# Side-chain replacements in a nanobody against a Brachybacterium DUF3168 protein

The target was a DUF3168 domain-containing protein from Brachybacterium, and the sequence used may represent just one domain of it. The binder was a nanobody, a single antibody domain with three variable loops, CDR1 to CDR3, on a conserved framework. Both the structures and the binding outcomes described here came from a computer model, with nothing measured experimentally.

Target sequence: MGFANAQGLVNAHLSEATGLRCVTTIPTTRPDRFVRTIRTGGFLANGVTDVARLTFECWAKSKIDAQADAQQVRAAMLALRGVTLSGVKVHRVEEISAPMDSPDSDSSTPRYVLTHEVYLRGTHRKGQ

Starting nanobody sequence: EVQLVESGGGLVQPGGSLRLSCTASGMTSTRNNWGWYRQAPGNQRELAATIYRSGRTIYADSVKGRFTISRDKNTVYLQMNSLKPEDTAVYYCHLVLFISRPNGGFYWGQGTQVTVSS

Residues are numbered sequentially along each chain, without an antibody numbering scheme. The site on the target took in helical residues around Glu16 and Ala17, a helical surface from Ile64 to Ala79, and strand residues including Gly82 to Leu85 and Lys89.

In the starting design, the nanobody's Asn33, Tyr52, Ser54 and Arg56 gathered around target Glu16 and Ala17. Its Ile58 and Asp61 met the strand residues, Tyr37 and Leu47 rested against target Ala79, and CDR3 reached target Gly19 and the area around Gln72. Each trial altered the best design so far, called the template, and was compared with it.

## Trial 1: V96L/I99P

With V96L/I99P, both in CDR3, predicted binding was stronger. The nanobody's Val96 had only grazed target Gln72, whereas the longer leucine fitted against both Thr18 and Gln72. Position 99 made no lasting contact as either isoleucine or proline. Nearby, the nanobody's Ser100 gained contact with target Gln72, and its Arg101 with Ile64 and Ala68.

Leucine may have filled spare room, and proline, which restricts the backbone, may have steadied the loop. Neither replacement was tested alone, so the credit could not be divided. Both entered the template.

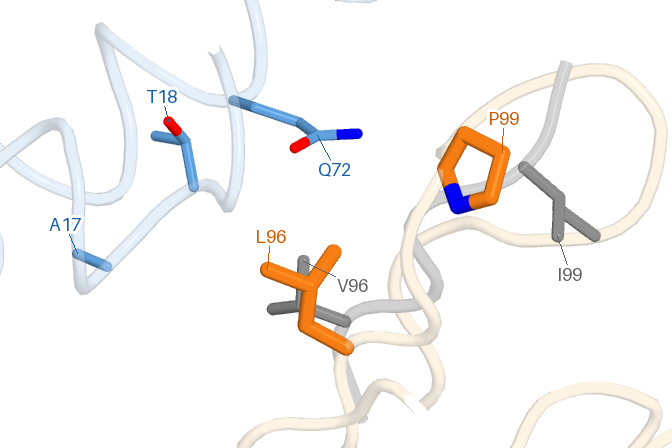
The V96L/I99P replacements near target Ala17, Thr18 and Gln72, with old side chains in gray, new ones in orange and target residues in blue. Dashes in these pictures mark polar contacts in a single prediction; a bond that most other predictions lack is treated as absent in the text.

## Trial 2: I58F

The CDR2 replacement I58F was predicted to weaken binding greatly. The nanobody's Ile58 had leaned against target Val83, a small hydrophobic partner on a strand. With phenylalanine, the model could not place the nanobody reliably, leaving no new contacts to interpret. The side chain was still hydrophobic, so the likely difficulty was fitting a broad, rigid ring into this space. Ile58 stayed.

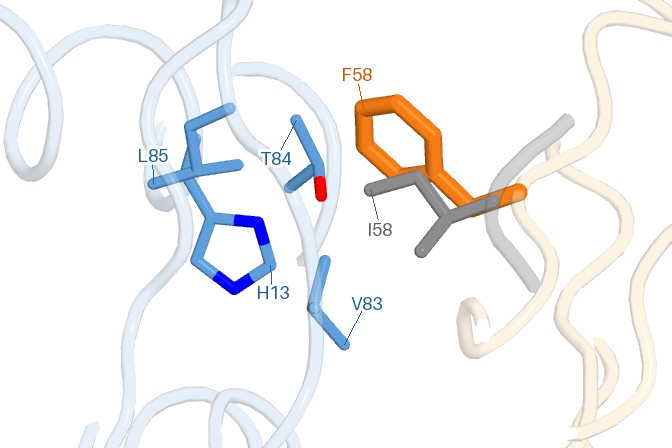
Position 58 in I58F, shown with target His13, Val83, Thr84 and Leu85.

## Trial 3: R56D

Predicted affinity decreased sharply with R56D in CDR2. The nanobody's Arg56 had lain along target Glu16 and formed a salt bridge with it, an attraction between oppositely charged groups. The variant had no dependable binding arrangement. Aspartate is much shorter and carries the same negative charge as glutamate, so it probably turned an attraction into a repulsion. The template kept Arg56.

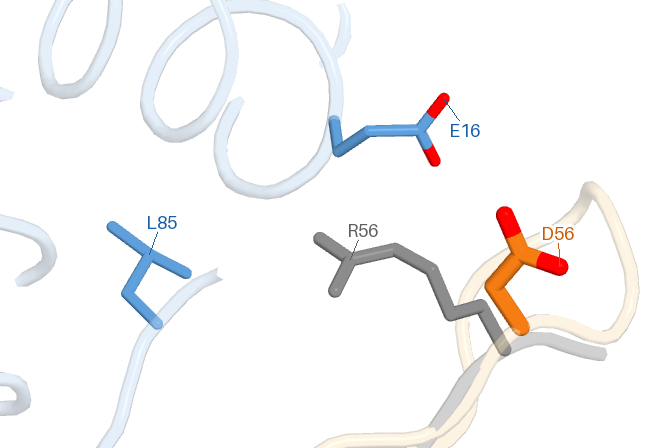
The R56D replacement beside target Glu16 and Leu85.

## Trial 4: R101F

R101F in CDR3 left predicted binding essentially unchanged. The nanobody's Arg101 had touched target Ile64, Asp65 and Ala68, with a salt bridge to Asp65, while phenylalanine found no consistent partner. The nanobody's Ser100 also lost contact with target Gln72, and its Pro99 gained contact with target Leu20.

Either the new contact offset the losses or the arginine had contributed little. A salt bridge can look important and add little energy, because both charges give up favorable interactions with water to form it. The template was unchanged.

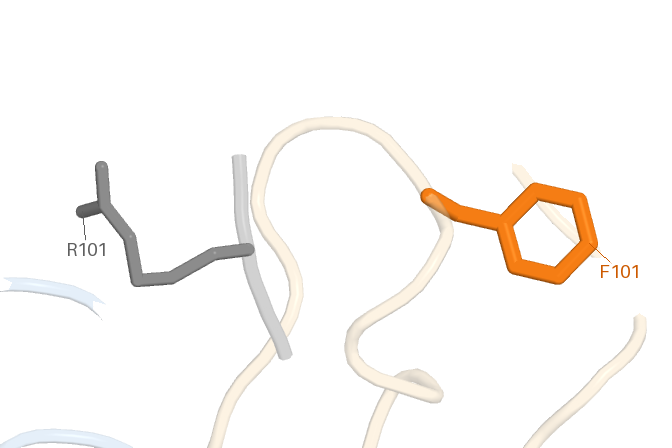
Close-up of R101F with the old binder laid onto the new pose, where no target residue is near enough to be drawn.

## Trial 5: N33I

N33I, in CDR1, made predicted binding far weaker. The nanobody's Asn33 had hydrogen-bonded to the backbone of target Glu16 and Ala17, and with isoleucine the position of the nanobody became uncertain. An isoleucine side chain cannot form hydrogen bonds, so it may have left those backbone groups without a partner while crowding them with its branched shape. Asn33 was retained.

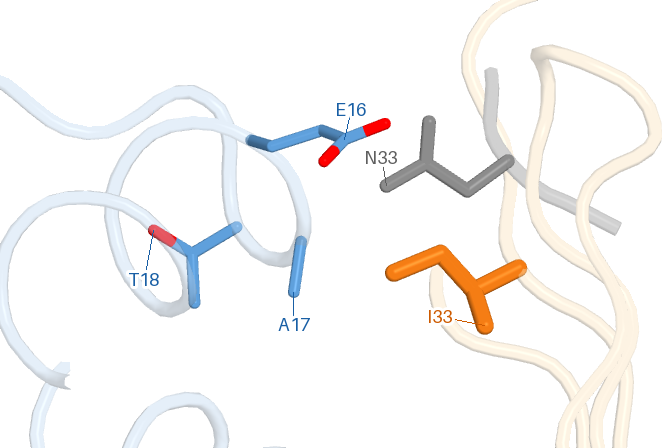
Nanobody position 33 in N33I, with target Glu16, Ala17 and Thr18.

## Trial 6: L96D/R101Y

For the CDR3 pair L96D/R101Y, predicted affinity decreased steeply. In the template, Leu96 had sat against target Thr18 and Gln72, and Arg101 against Ile64, Asp65 and Ala68. No trustworthy complex emerged for the variant.

Because position 101 had already tolerated an aromatic ring, suspicion fell on Asp96, which put a charge where a hydrophobic side chain had fitted. That remained an inference, since neither replacement was isolated. Neither was carried forward.

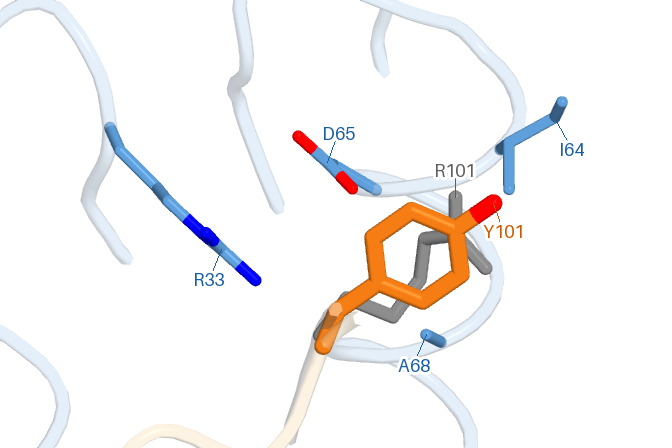
The R101Y replacement, with the variant laid onto the earlier design's pose, near target Arg33, Ile64, Asp65 and Ala68.

## Trial 7: Y52F

Y52F in CDR2 was predicted to strengthen binding greatly. The nanobody's Tyr52 and the new phenylalanine both lay against target Glu16 and Ala17, so the contacts did not explain the gain. The two side chains differ only by tyrosine's hydroxyl group. Possibly that group was crowded, or was shielded from water without a good hydrogen-bond partner. Phe52 joined the template.

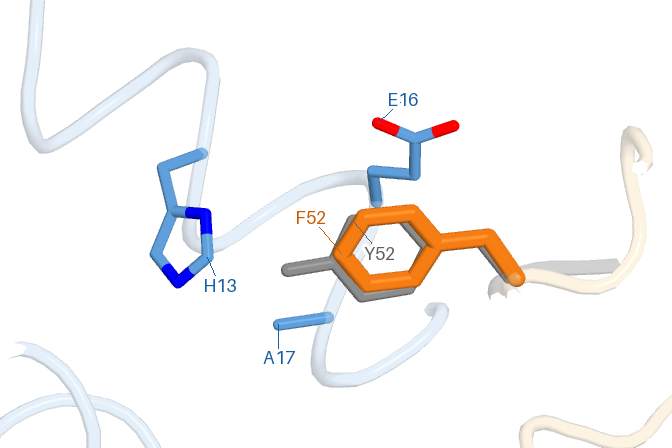
The Y52F replacement next to target His13, Glu16 and Ala17.

## Trial 8: I58L

Predicted affinity increased with I58L in CDR2. In this template, the nanobody's Ile58 only brushed target His13 and Val83, whereas leucine settled against Val83 and Leu85.

Leucine has the same atoms as isoleucine but branches one carbon farther from the backbone. That shape apparently reached the hydrophobic strand residues better, without the bulk of the phenylalanine tried earlier. Leu58 was carried forward.

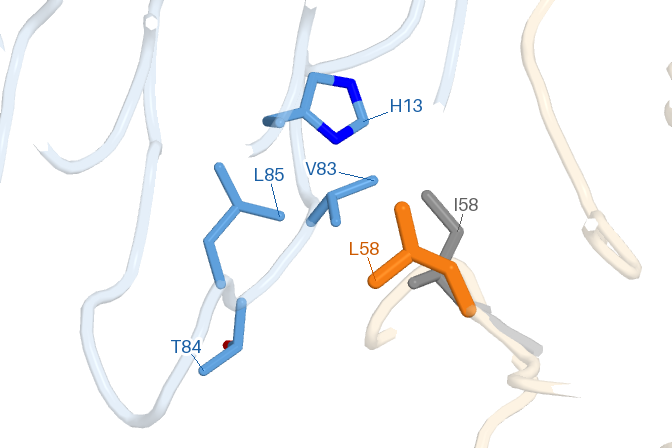
Position 58 in I58L, shown with target His13, Val83, Thr84 and Leu85.

## Trial 9: Y59M

Y59M, the next position along CDR2, made no appreciable difference to predicted binding. The nanobody's Tyr59 had only marginal contact with target Val83, and the same was true of methionine. Exchanging a ring for a flexible chain presumably mattered little because neither engaged the target closely. Tyr59 remained.

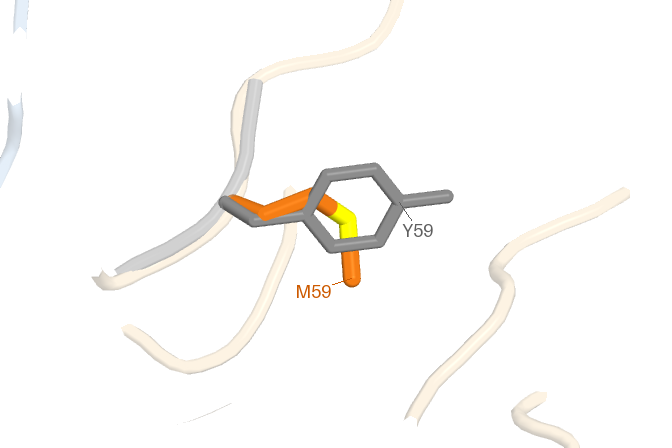
Close-up of Y59M, with no target residue near enough to be drawn.

## Trial 10: F52Y

With F52Y, which restored the original CDR2 residue, predicted binding was weaker. The nanobody's ring again rested against target Glu16 and Ala17 in both forms, so the contacts offered no explanation. The preference for phenylalanine had now appeared with either isoleucine or leucine at position 58, supporting the idea that the hydroxyl was unfavorable here. The template kept Phe52.

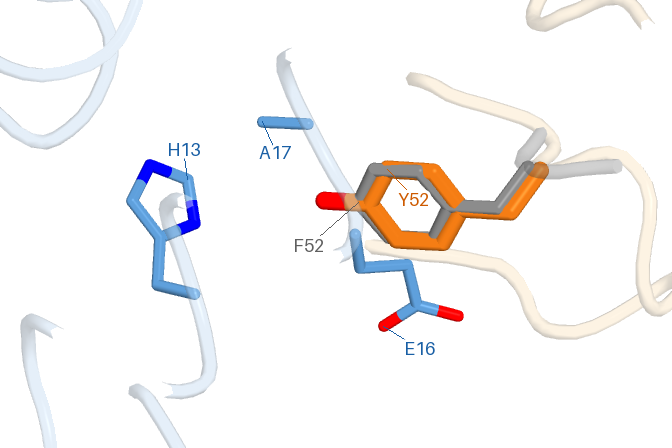
The F52Y replacement next to target His13, Glu16 and Ala17.

## Trial 11: R101S

Predicted affinity stayed about level with R101S in CDR3. The nanobody's Arg101 had its contacts with target Ile64, Asp65 and Ala68, including the salt bridge, as well as a backbone hydrogen bond to target Arg33. Serine kept the backbone bond and both touched and hydrogen-bonded to Asp65, but no longer reached Ile64 or Ala68.

Together with R101F, this suggested that the position needed neither a positive charge nor a long side chain. With nothing gained, Arg101 stayed.

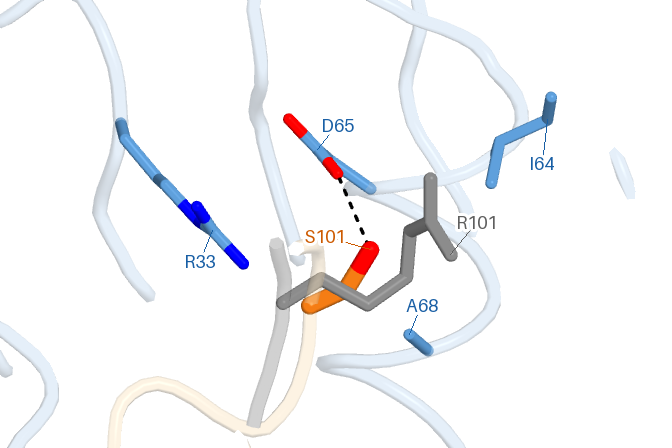
Position 101 in R101S, shown with target Arg33, Ile64, Asp65 and Ala68.

## Trial 12: N33V

The CDR1 replacement N33V was predicted to weaken binding. The hydrogen bonds from the nanobody's Asn33 to the backbone of target Glu16 and Ala17 gave way to faint contact from valine.

The loss was milder than with isoleucine, perhaps because valine is smaller, although the template had also changed in between. Both results pointed to a need for hydrogen bonding at this position, and Asn33 was kept.

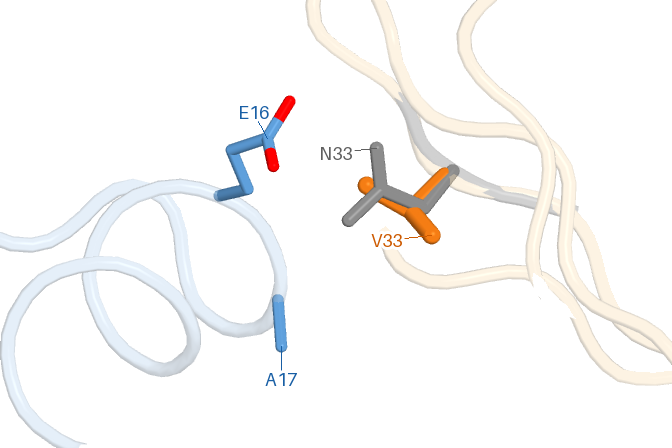
Nanobody position 33 in N33V, with target Glu16 and Ala17.

## Trial 13: F52R

F52R in CDR2 brought a large decrease in predicted affinity. The nanobody's Phe52 had covered target Glu16 and Ala17, but the arginine variant yielded no credible bound structure.

A positive charge near Glu16 might have seemed attractive, yet the nanobody's Arg56 already paired with that residue. As tyrosine had also done worse than phenylalanine, the spot seemed to suit a wholly nonpolar side chain. Phe52 remained.

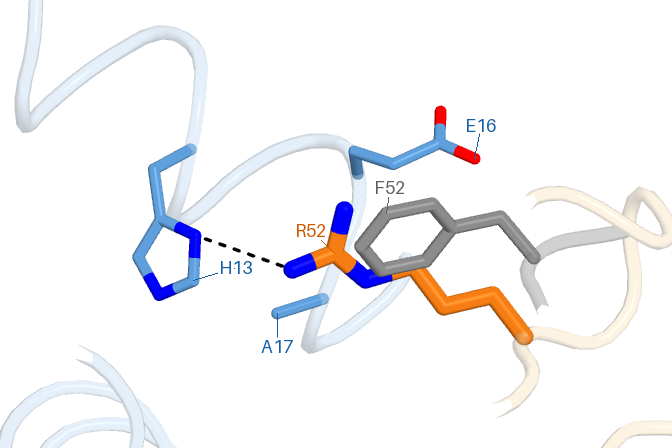
The F52R replacement next to target His13, Glu16 and Ala17.

## Trial 14: F106S

After F106S in CDR3, predicted binding was much the same. The nanobody's Phe106 had rested on target Gln72, while serine made no persistent contact. The nanobody's Arg101 also lost its backbone bond to target Arg33, its contact with Ile64 and its salt bridge to Asp65.

That so much could disappear without a clear cost suggested that these CDR3 contacts contributed little. The template retained Phe106.

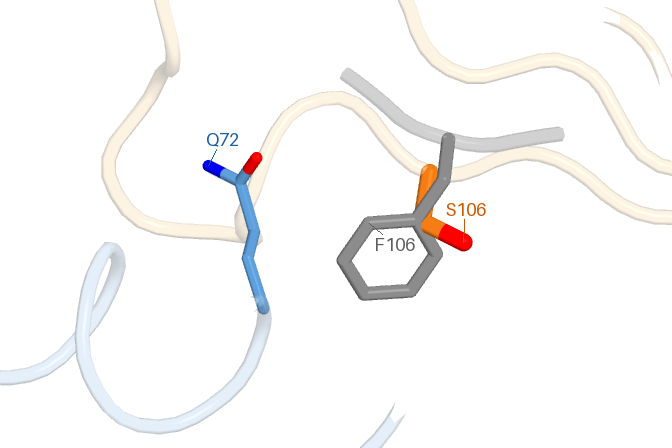
The F106S replacement near target Gln72.

## Trial 15: R56Y

Predicted binding was much weaker with R56Y in CDR2. Tyrosine still touched target Glu16 but could not reproduce the salt bridge made by Arg56. Elsewhere, the nanobody's Asn33 lost its hydrogen bond to the Glu16 backbone, Leu96 lost contact with target Thr18, and Arg101 lost its backbone bond to target Arg33. A new contact between its Phe106 and target Ala75 did not compensate.

Both a neutral and an acidic replacement had now fared badly, suggesting that this salt bridge helped to seat the wider interface. Arg56 stayed.

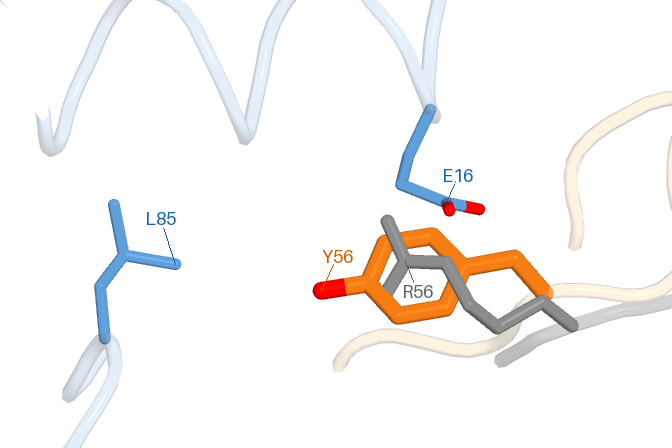
Close-up of R56Y with the old binder laid onto the new pose, showing target Glu16 and Leu85.

## The resulting design

The best design came from trial 8 and carried Y52F/I58L/V96L/I99P. Its predicted binding was far stronger than that of the starting nanobody, and its interface was modelled with confidence.

Final nanobody sequence: EVQLVESGGGLVQPGGSLRLSCTASGMTSTRNNWGWYRQAPGNQRELAATIFRSGRTLYADSVKGRFTISRDKNTVYLQMNSLKPEDTAVYYCHLLLFPSRPNGGFYWGQGTQVTVSS

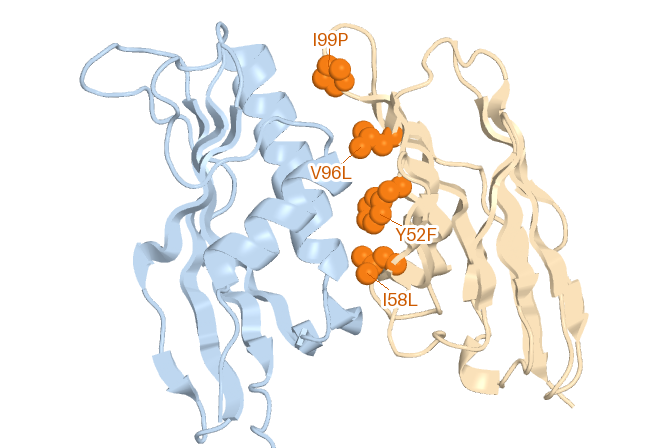
The whole final complex, with the target in pale blue, the nanobody in pale orange and side chains that differ from the start as orange spheres.

## What the target wanted from a binder

The predictions pointed to target Glu16 and Ala17 as the heart of the site. There they favored a hydrogen-bonding asparagine at nanobody position 33, a nonpolar phenylalanine ring at 52 and a positively charged arginine at 56. They also favored leucine at 58, against target Val83 and Leu85, and Leu96 against Thr18 and Gln72, though the latter was introduced only together with Pro99.

Other contacts persisted but were never tested by replacement. These included the nanobody's Ser54 with target Glu16, Tyr37 and Leu47 with Ala79, and Asp61 with Gly82, Thr84 and Lys89. Nanobody positions 59, 101 and 106 tolerated the single replacements tried.

The predictions disfavored branched hydrophobic residues at nanobody position 33, a hydroxyl or positive charge at 52, loss of the arginine at 56, a bulky ring at 58 and, less certainly, an acid at 96. Overall, they favored preserving the polar contacts around target Glu16 while making small refinements to the hydrophobic side chains nearby.